Binder design review: DUF1854 domain-containing protein

A loop phenylalanine, followed in sequence by a proline and a leucine, marked the binding site on the target, a DUF1854 domain-containing protein. The binder was a 63-residue miniprotein that laid two helices against this loop and the surrounding surface.

Target sequence: MIFIDPAAIRLERQENQPPTLILSGDRYLDIRIRQAFPLTAENVFVAFFDQEDQYLGIIMDPADLDGHSTQIINEEISWRYFIPQITQIKEIHDRGGKAIFVAVTDRGQLNISMRDLRASMVELSPNRILITDEYSNRYEIPDVDRLDRHSRRLIRRLI

Starting binder: MSEENKQTLAYAIFLITRFLSDAKNFAENADDSFESQRKLALLIDQYEVLSPIVTGLLKKILQ

Modelled complex:
């Protein structure tokens, strides 16, 4: 069968942890959830990969799953495809009580403006940081330990 | 070729064909805006997702 049967699949997740896929009784930890057609078919044709990026399977519509599993999938997709992923912080500028990060993201280089730097940064889980700018846009550092030394130093001084 | 393998190959072709359609639509509407840069990044992501899926499907037929 090309598509995973909705009855054979469930997802679990503890708060701010990578999800676990339960597929036909087997458990896959720390899986990655991806849209096959992010430009033209939002929230449908959802693929699963293990933590080593091996393809596990695809479902047609996450709405066919139980509500908890659907919620996990929708949240992971929103996080990945709506929220820019910061891969480097080049500079931090403090300008009259306003802070600006010059950040490299998977969506290009961005200037992220914050009124209160500490209030704008939330550690979602160890090394995973959510940044909210003054316009309520959200950005994520997925793993501080994967940043270069300069970026890590800048972030570690703030948290 | 078995009927199951024909369906698997058709699915692989569907994924590739839709990627090409999405790429064409992007190319027809692209400009230098941030939105077009974001769409290009998503198209790249789509290819990176589809490549291992297509490979896995074709390897399944080889078995």
């Amino acid at each position: 069968m090309i598509f995973i049967d909705p009855a054979a699949i469930r997802l679990e997740r503890q708060e701010n942890q990578p999800p676990t896929l339960i597929l036909s009784g087997d458990r896959y930890l720390d899986i990655r959830i991806r849209q096959a057609f992010p430009l033209t078919a939002e929230n449908v044709f959802v693929a699963f990969f293990d933590q080593e990026d091996q393809y596990l399977g695809i479902i047609m519509d996450p709405a066919d799953l139980d509500g908890h599993s659907t919620q996990i999938i929708n949240e992971e997709i929103s996080w990945r495809y709506f929220i820019p992923q910061i891969t480097q912080i080049k500079e931090i500028h403090d300008r009259g009580g306003k802070a600006i990060f010059v950040a490299v993201t998977d969506r290009g280089q961005l200037n992220i403006s914050m009124r209160d730097l500490r209030a704008s940064m939330v550690e979602l889980s160890p090394n995973r940081i959510l940044i909210t700018d003054e316009y309520s846009n959200r950005y994520e550092i997925p793993d501080v330990d994967r940043l270069d030394r300069h970026s890590r130093r800048l972030i570690r001084r703030l948290i | 070729m078995s009927e199951e393998n024909k369906q698997t190959l058709a699915y692989a072709i569907f994924l590739i064909t839709r990627f090409l359609s999405d790429a064409k639509n992007f190319a027809e509407n692209a400009d230098d805006s941030f939105e077009s840069q974001r769409k290009l990044a998503l198209l790249i992501d789509q290819y990176e997702v589809l490549s291992p899926i297509v490979t896995g499907l074709l390897k399944k037929i080889l078995q």

All structures and outcomes here were computational predictions, judged at the interface rather than measured. Each variant was made from the best design so far, the incumbent, and compared with it.

1. With R38K and K39W made together, predicted recognition of the target deteriorated sharply. In the binder's second helix, Arg38 had hydrogen-bonded to the backbone of target Tyr81, despite the like charge of target Arg107 nearby, and Lys39 had rested against target Leu39. The variant could not be placed reliably, so its contacts were unknown. Losing arginine's hydrogen-bonding geometry or adding a bulky tryptophan could each have been responsible.

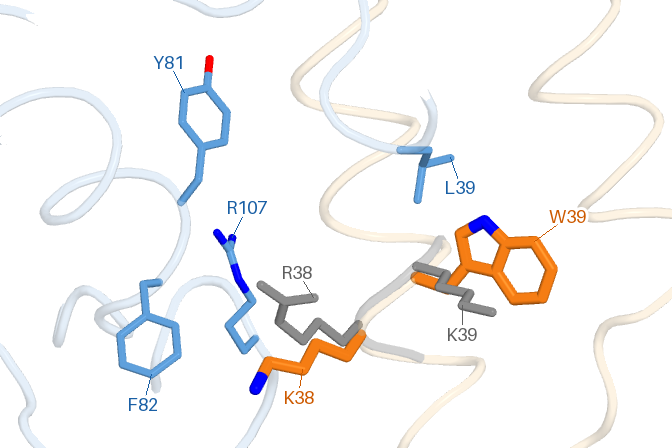
R38K and K39W laid onto the earlier pose, with old side chains gray, new ones orange, and target Leu39, Tyr81, Phe82 and Arg107 blue. In every panel, a dashed line is a polar contact in that particular model; the description keeps to bonds found in a majority of the models.

2. The D45I swap seemed to hurt predicted binding. Binder Asp45, in the second helix, had formed a salt bridge with target Arg80 and a hydrogen bond with target Tyr81. Isoleucine can make neither, which probably explained the decline, although the variant's position on the target was too uncertain to show what took their place.

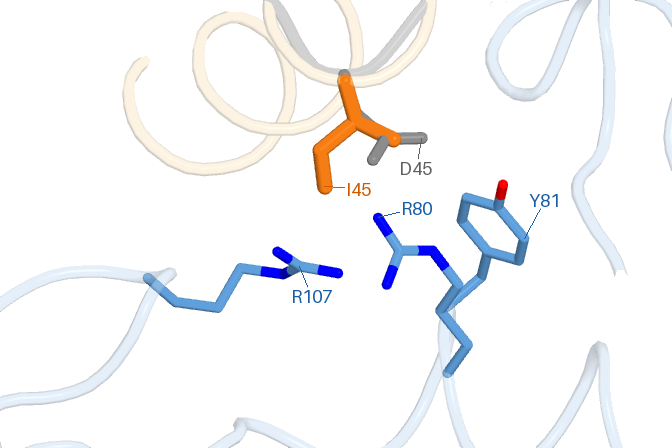
D45I laid onto the earlier pose, beside target Arg80, Tyr81 and Arg107.

3. Y11F against the incumbent: the predicted advantage went to the variant. Binder Tyr11, in the first helix, had sat against target Ile2, Phe3 and Ile58. Phenylalanine kept those neighbours and also reached target Phe45. This patch was nonpolar, so a ring without a hydroxyl plausibly settled into it more comfortably. Y11F was carried forward.

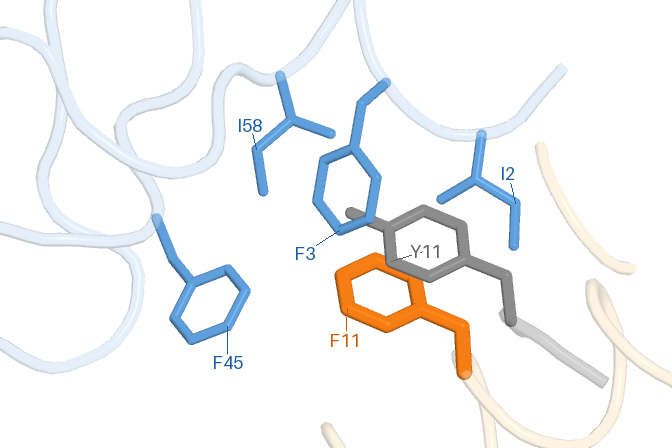
Y11F among target Ile2, Phe3, Phe45 and Ile58.

4. The modelled interaction of the I53F variant lost strength against the incumbent. Binder Ile53, in the second helix, had lain against target Phe49 and Tyr55. The larger ring went instead to target Ile2, Phe3 and Ile58, where binder Phe11 already sat. Binder Asp22 gained contact with target Leu39, but binder Phe14, Gln46 and Leu50 parted from target Phe45, Phe37 and Ala36, respectively. The extra bulk appeared to have shifted the binder's seating.

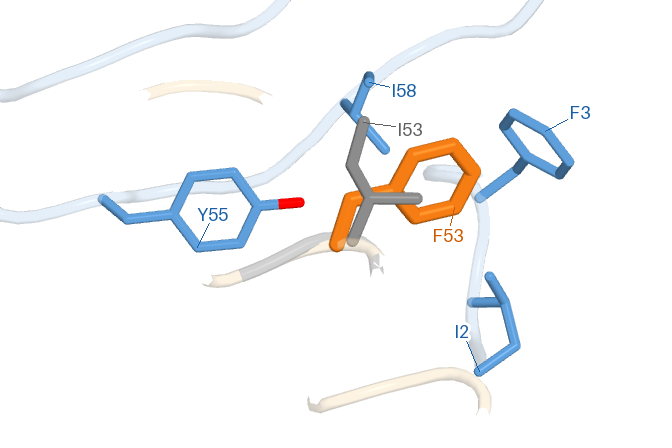
I53F with target Ile2, Phe3, Tyr55 and Ile58, the old binder overlaid on the new pose.

5. F14N and R18W in the first helix: likely a poorer binder than the incumbent, by prediction. Binder Phe14 had touched target Phe37 and Phe45, whereas asparagine found no lasting partner. Binder Trp18 kept arginine's contact with Phe37 and added target Thr40, Ala41 and Phe45, including a hydrogen bond to Thr40. Meanwhile, binder Phe11 lost Phe45. Tryptophan's new contacts may have failed to repay the lost aromatic packing, but neither swap was tested alone.

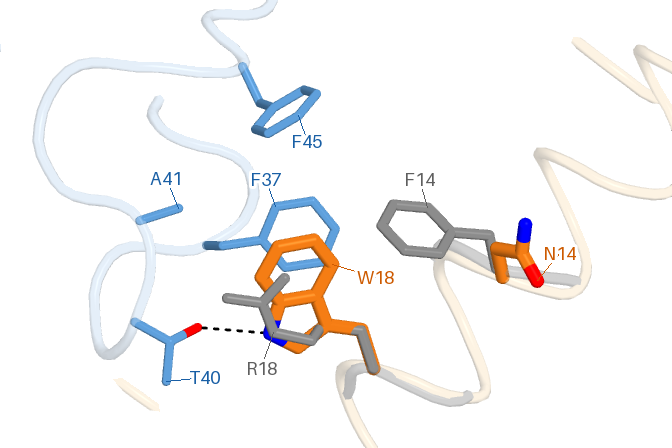
F14N and R18W with target Phe37, Thr40, Ala41 and Phe45, the old binder overlaid on the new pose.

6. Once K39L was made, computed recognition of the target deteriorated. Binder Lys39 had leaned on target Leu39, which the new leucine only grazed, and binder Leu42 lost contact with target Pro38. Lysine carries a long, flexible hydrocarbon stem beneath its charge, and that reach probably served this spot better than a shorter, branched side chain.

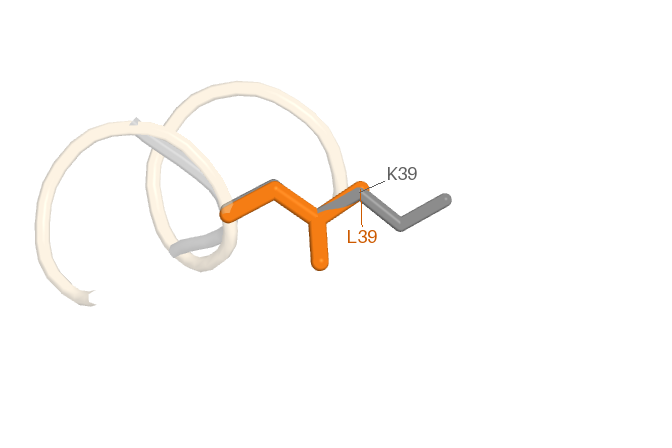
K39L, the old binder overlaid on the new pose, with no target residue near enough to draw.

7. The E4L and K60R swaps seemed to do nothing appreciable to predicted binding. Binder Glu4 and Lys60, near opposite ends of the chain, had both brushed target Met1. Leucine remained just as marginal, while arginine formed a hydrogen bond to the Met1 backbone. A bond to a potentially mobile chain end may have been worth little. Neither swap was kept.

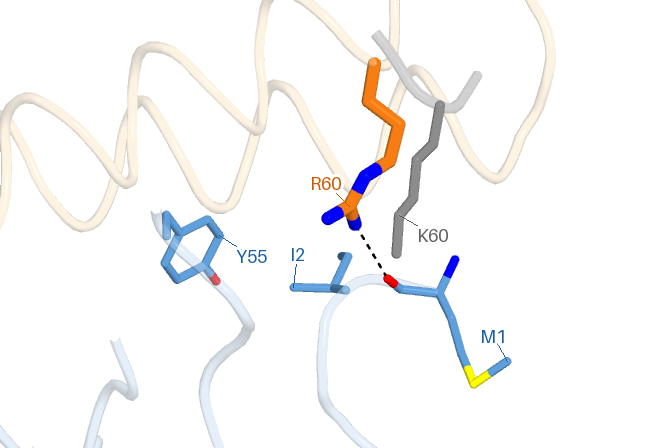
K60R near target Met1, Ile2 and Tyr55.

8. L15E against the incumbent: a large predicted advantage to the incumbent. Binder Leu15, in the first helix, had pressed against target Phe37. Glutamate still touched that ring, but binder Phe14, Gln46 and Leu50 lost their respective contacts with target Phe45, Phe37 and Ala36. A carboxylate is costly to strip of water, and setting one against a nonpolar surface probably disturbed the surrounding packing.

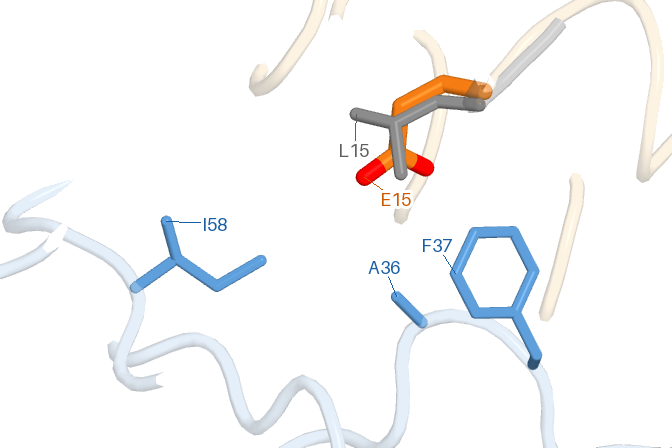
L15E with target Ala36, Phe37 and Ile58, the old binder overlaid on the new pose.

9. The interaction made by the E4M and L42E variant lost much of the incumbent's predicted strength. Binder Met4 made fuller contact with target Met1 than glutamate had. In the second helix, however, Leu42 had nestled among target Pro38, Leu39 and Tyr81, and its replacement retained only Leu39. Binder Asp45 also lost its hydrogen bond to Tyr81. These losses pointed to L42E, though this pair alone could not establish the cause.

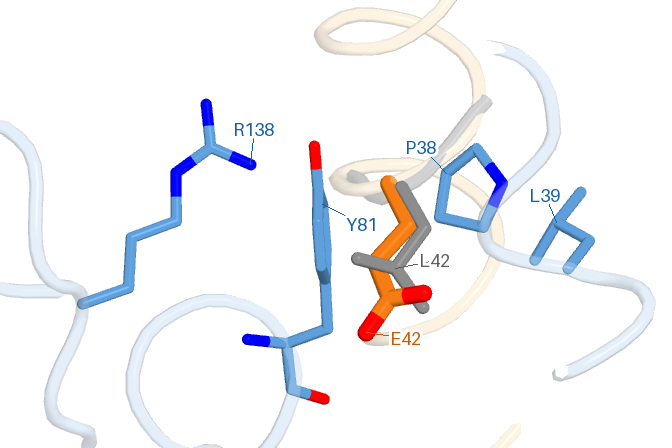
L42E in the double variant, with target Pro38, Leu39, Tyr81 and Arg138 and the old binder overlaid.

10. When L42E was made alone, predicted recognition again deteriorated sharply. The glutamate once more kept only target Leu39, and the bond from binder Asp45 to target Tyr81 again disappeared. A new hydrogen bond from binder Gln46 to the backbone of target Ala36 did not compensate. L42E was therefore sufficient for a large decline, probably because the charge spoiled both a hydrophobic contact and the polar one beside it.

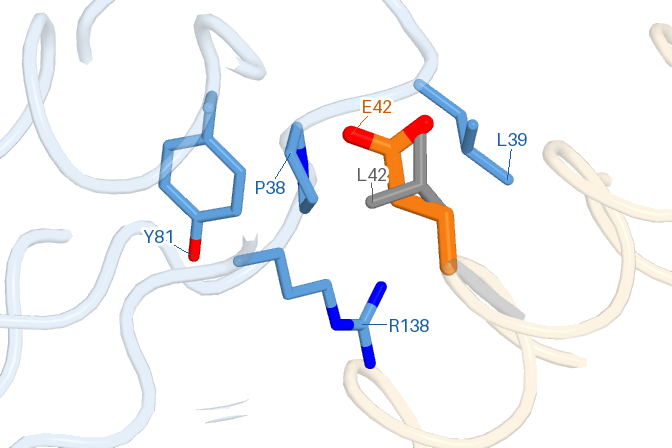
L42E alone, with target Pro38, Leu39, Tyr81 and Arg138 and the old binder overlaid.

11. V49T in the second helix: expected to be a better binder than the incumbent. Threonine lay against target Arg34 and Phe49 just as valine had, while binder Leu42 lost contact with target Pro38. The contacts did not explain the gain. One possibility was that threonine, similar to valine in shape but bearing a hydroxyl, better suited the charged neighbourhood of Arg34. V49T joined Y11F in the incumbent.

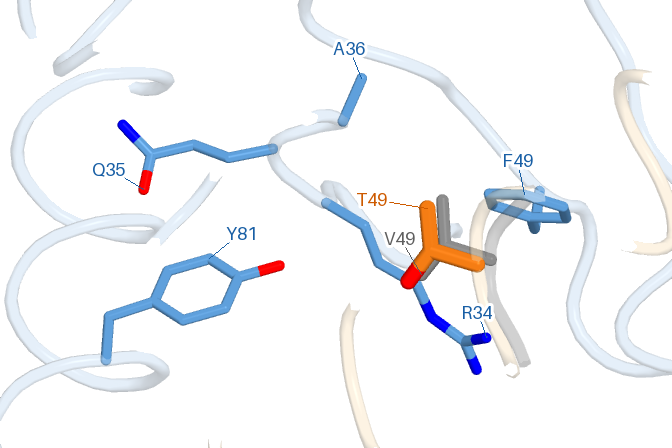
V49T with target Arg34, Gln35, Ala36, Phe49 and Tyr81.

12. The R18L swap seemed to hurt predicted binding badly. In this incumbent, binder Arg18 had lain along target Phe37 and hydrogen-bonded to target Thr40. Leucine preserved the ring contact but could not make the bond, and a new contact between binder Asp22 and target Leu39 did not offset the loss. The position apparently benefited from a long side chain with a polar tip, although the Thr40 bond was not present in every model containing Arg18.

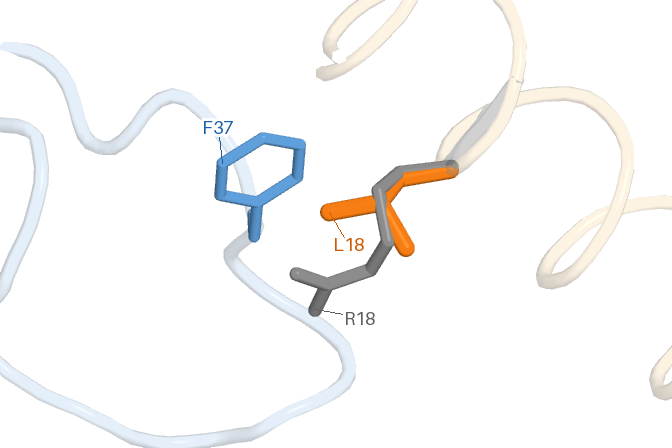
R18L beside target Phe37, the old binder overlaid on the new pose.

13. D22G against the incumbent: the computed advantage stayed with the incumbent. Binder Asp22, in the first helix, had only skimmed target Phe37, Leu39 and Thr40, and glycine made no consistent contact. Binder Gln46 gained a hydrogen bond to the backbone of target Ala36, but binder Phe34 left target Leu110 and binder Asp45 lost its bond to target Tyr81. Such distant changes suggested that glycine had loosened the helix or altered its placement.

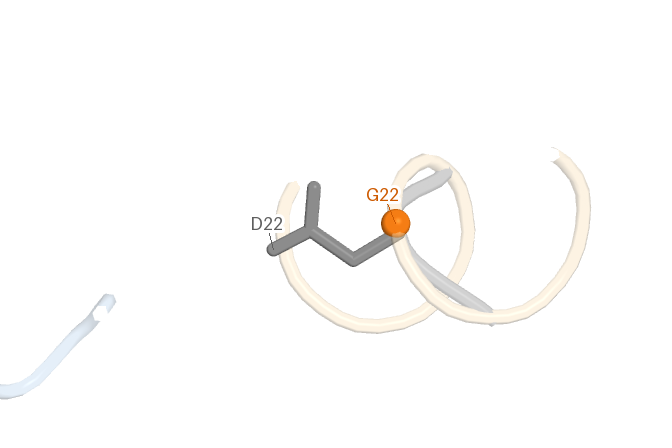
D22G, the old binder overlaid on the new pose, with no target residue within drawing range.

14. The interaction made by the I53V variant roughly kept the incumbent's predicted strength. Binder Ile53 had contacted target Ala47, Phe49 and Tyr55, while the smaller valine reached only Tyr55. The Ala47 and Phe49 contacts thus seemed dispensable, and the position tolerated trimming better than enlargement to phenylalanine. Isoleucine was retained.

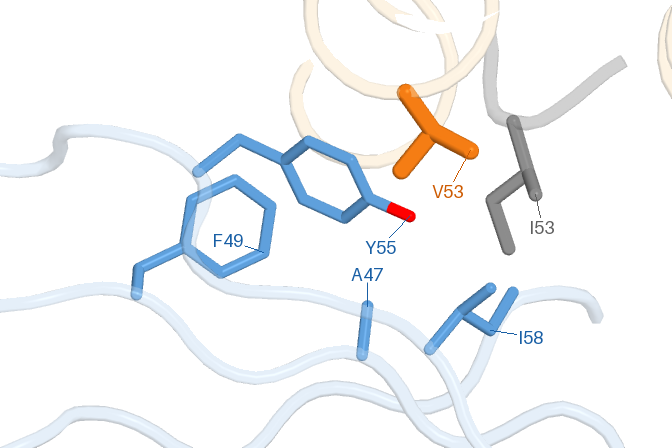
I53V with target Ala47, Phe49, Tyr55 and Ile58.

15. A41E and P52G in the second helix: predicted to make a better binder than the incumbent. Binder Ala41 had touched target Arg107, whereas glutamate formed a salt bridge with target Arg138. Binder Pro52 had rested on target Phe49, and glycine only brushed that ring and target Tyr55. Binder Phe34 moved from target Leu110 to Ile83 and Leu124, and binder Asp22 gained target Leu39, while binder Phe14 and Gln46 lost target Phe45 and Phe37, respectively. The new charge pair, relief of a proline's strain on the helix, or both could have helped. Both swaps were carried forward.

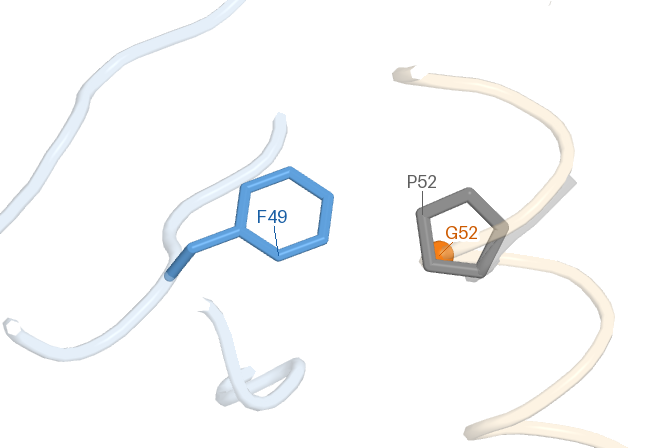
P52G beside target Phe49.

16. With F34Q and E41D made together, predicted recognition continued essentially unaltered. Binder Phe34, in the second helix, had contacted target Ile83, Leu124 and Leu130, while glutamine met target Leu110. The shorter Asp41 touched target Arg107 and gave up the salt bridge to Arg138. Binder Glu35 lost its bridge to target Arg128, binder Asp22 and Leu42 lost target Leu39 and Pro38, respectively, and binder Gln46 regained target Phe37. The contacts did not explain the tie, which cast doubt on the need for the Arg138 bridge. The incumbent stayed.

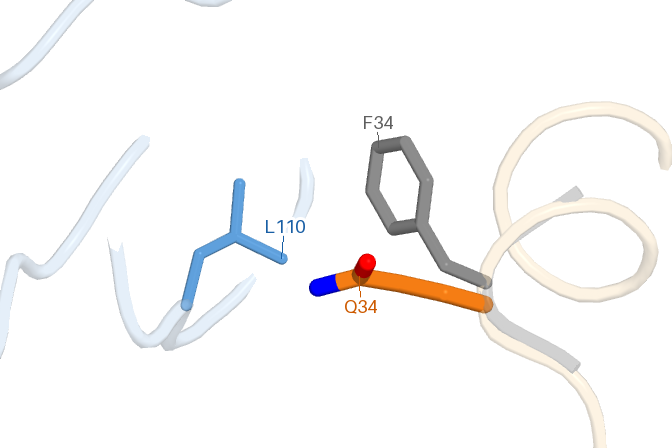
F34Q beside target Leu110, the old binder overlaid on the new pose.

17. The F34Q and G56H swaps seemed to make little difference to predicted binding. Binder Gln34 gave up phenylalanine's hydrophobic contacts and found no stable partner. Farther along the second helix, His56 settled against target Tyr55, which glycine had scarcely reached. Binder Gln46 regained target Phe37, but binder Glu4 lost its hydrogen bond to the backbone of target Met1, and binder Phe11 and Asp22 lost target Phe45 and Leu39, respectively. Another tie suggested that Phe34 was dispensable, though its companion swaps could have masked a cost. Neither swap was kept.

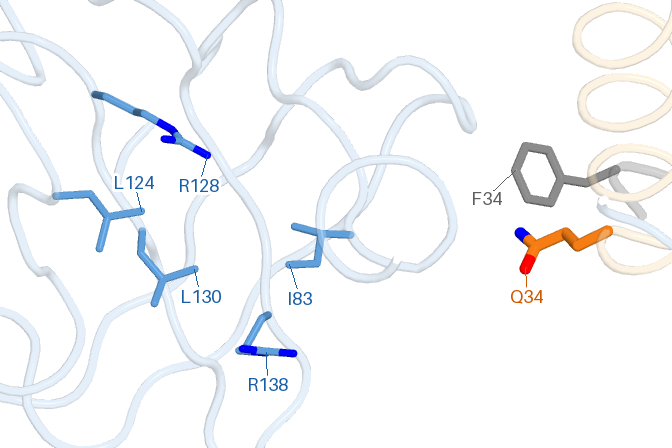
F34Q with target Ile83, Leu124, Arg128, Leu130 and Arg138.

The best design overall was variant 15, carrying Y11F, A41E, V49T and P52G. It ranked far above the start in predicted binding, and its interface was modelled with confidence.

Final binder: MSEENKQTLAFAIFLITRFLSDAKNFAENADDSFESQRKLELLIDQYETLSGIVTGLLKKILQ

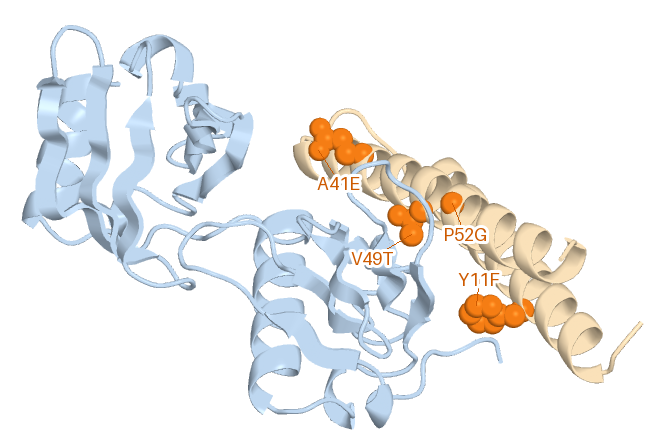
The final complex, with the target pale blue, the binder pale orange and the side chains that differ from the start as orange spheres.

The predictions favored a hydrophobic core around the target's Phe37, Pro38 and Leu39 loop, carried by binder Leu15 and Leu42. Beside it, they preferred phenylalanine to tyrosine at binder position 11, facing target Ile2, Phe3, Phe45 and Ile58. The clearest polar preferences were binder Asp45, paired with target Arg80 and Tyr81, and binder Arg18, which lay along target Phe37 and, in the final model, formed a salt bridge with target Glu42. Binder Lys39 and Asp22 also outperformed their replacements, while support for binder Phe14 and Arg38 came only from paired swaps.

Elsewhere on the binder, the predictions favored a small polar threonine at 49, isoleucine or valine at 53, and Glu41 together with Gly52 over alanine and proline. Positions 4, 34, 56 and 60 looked permissive in the combinations tried. The changes to avoid, by prediction, were above all glutamate at 15 or 42, leucine at 18 and the R38K and K39W pair, followed by isoleucine at 45, an aromatic ring at 53, leucine at 39, glycine at 22 and the F14N and R18W pair.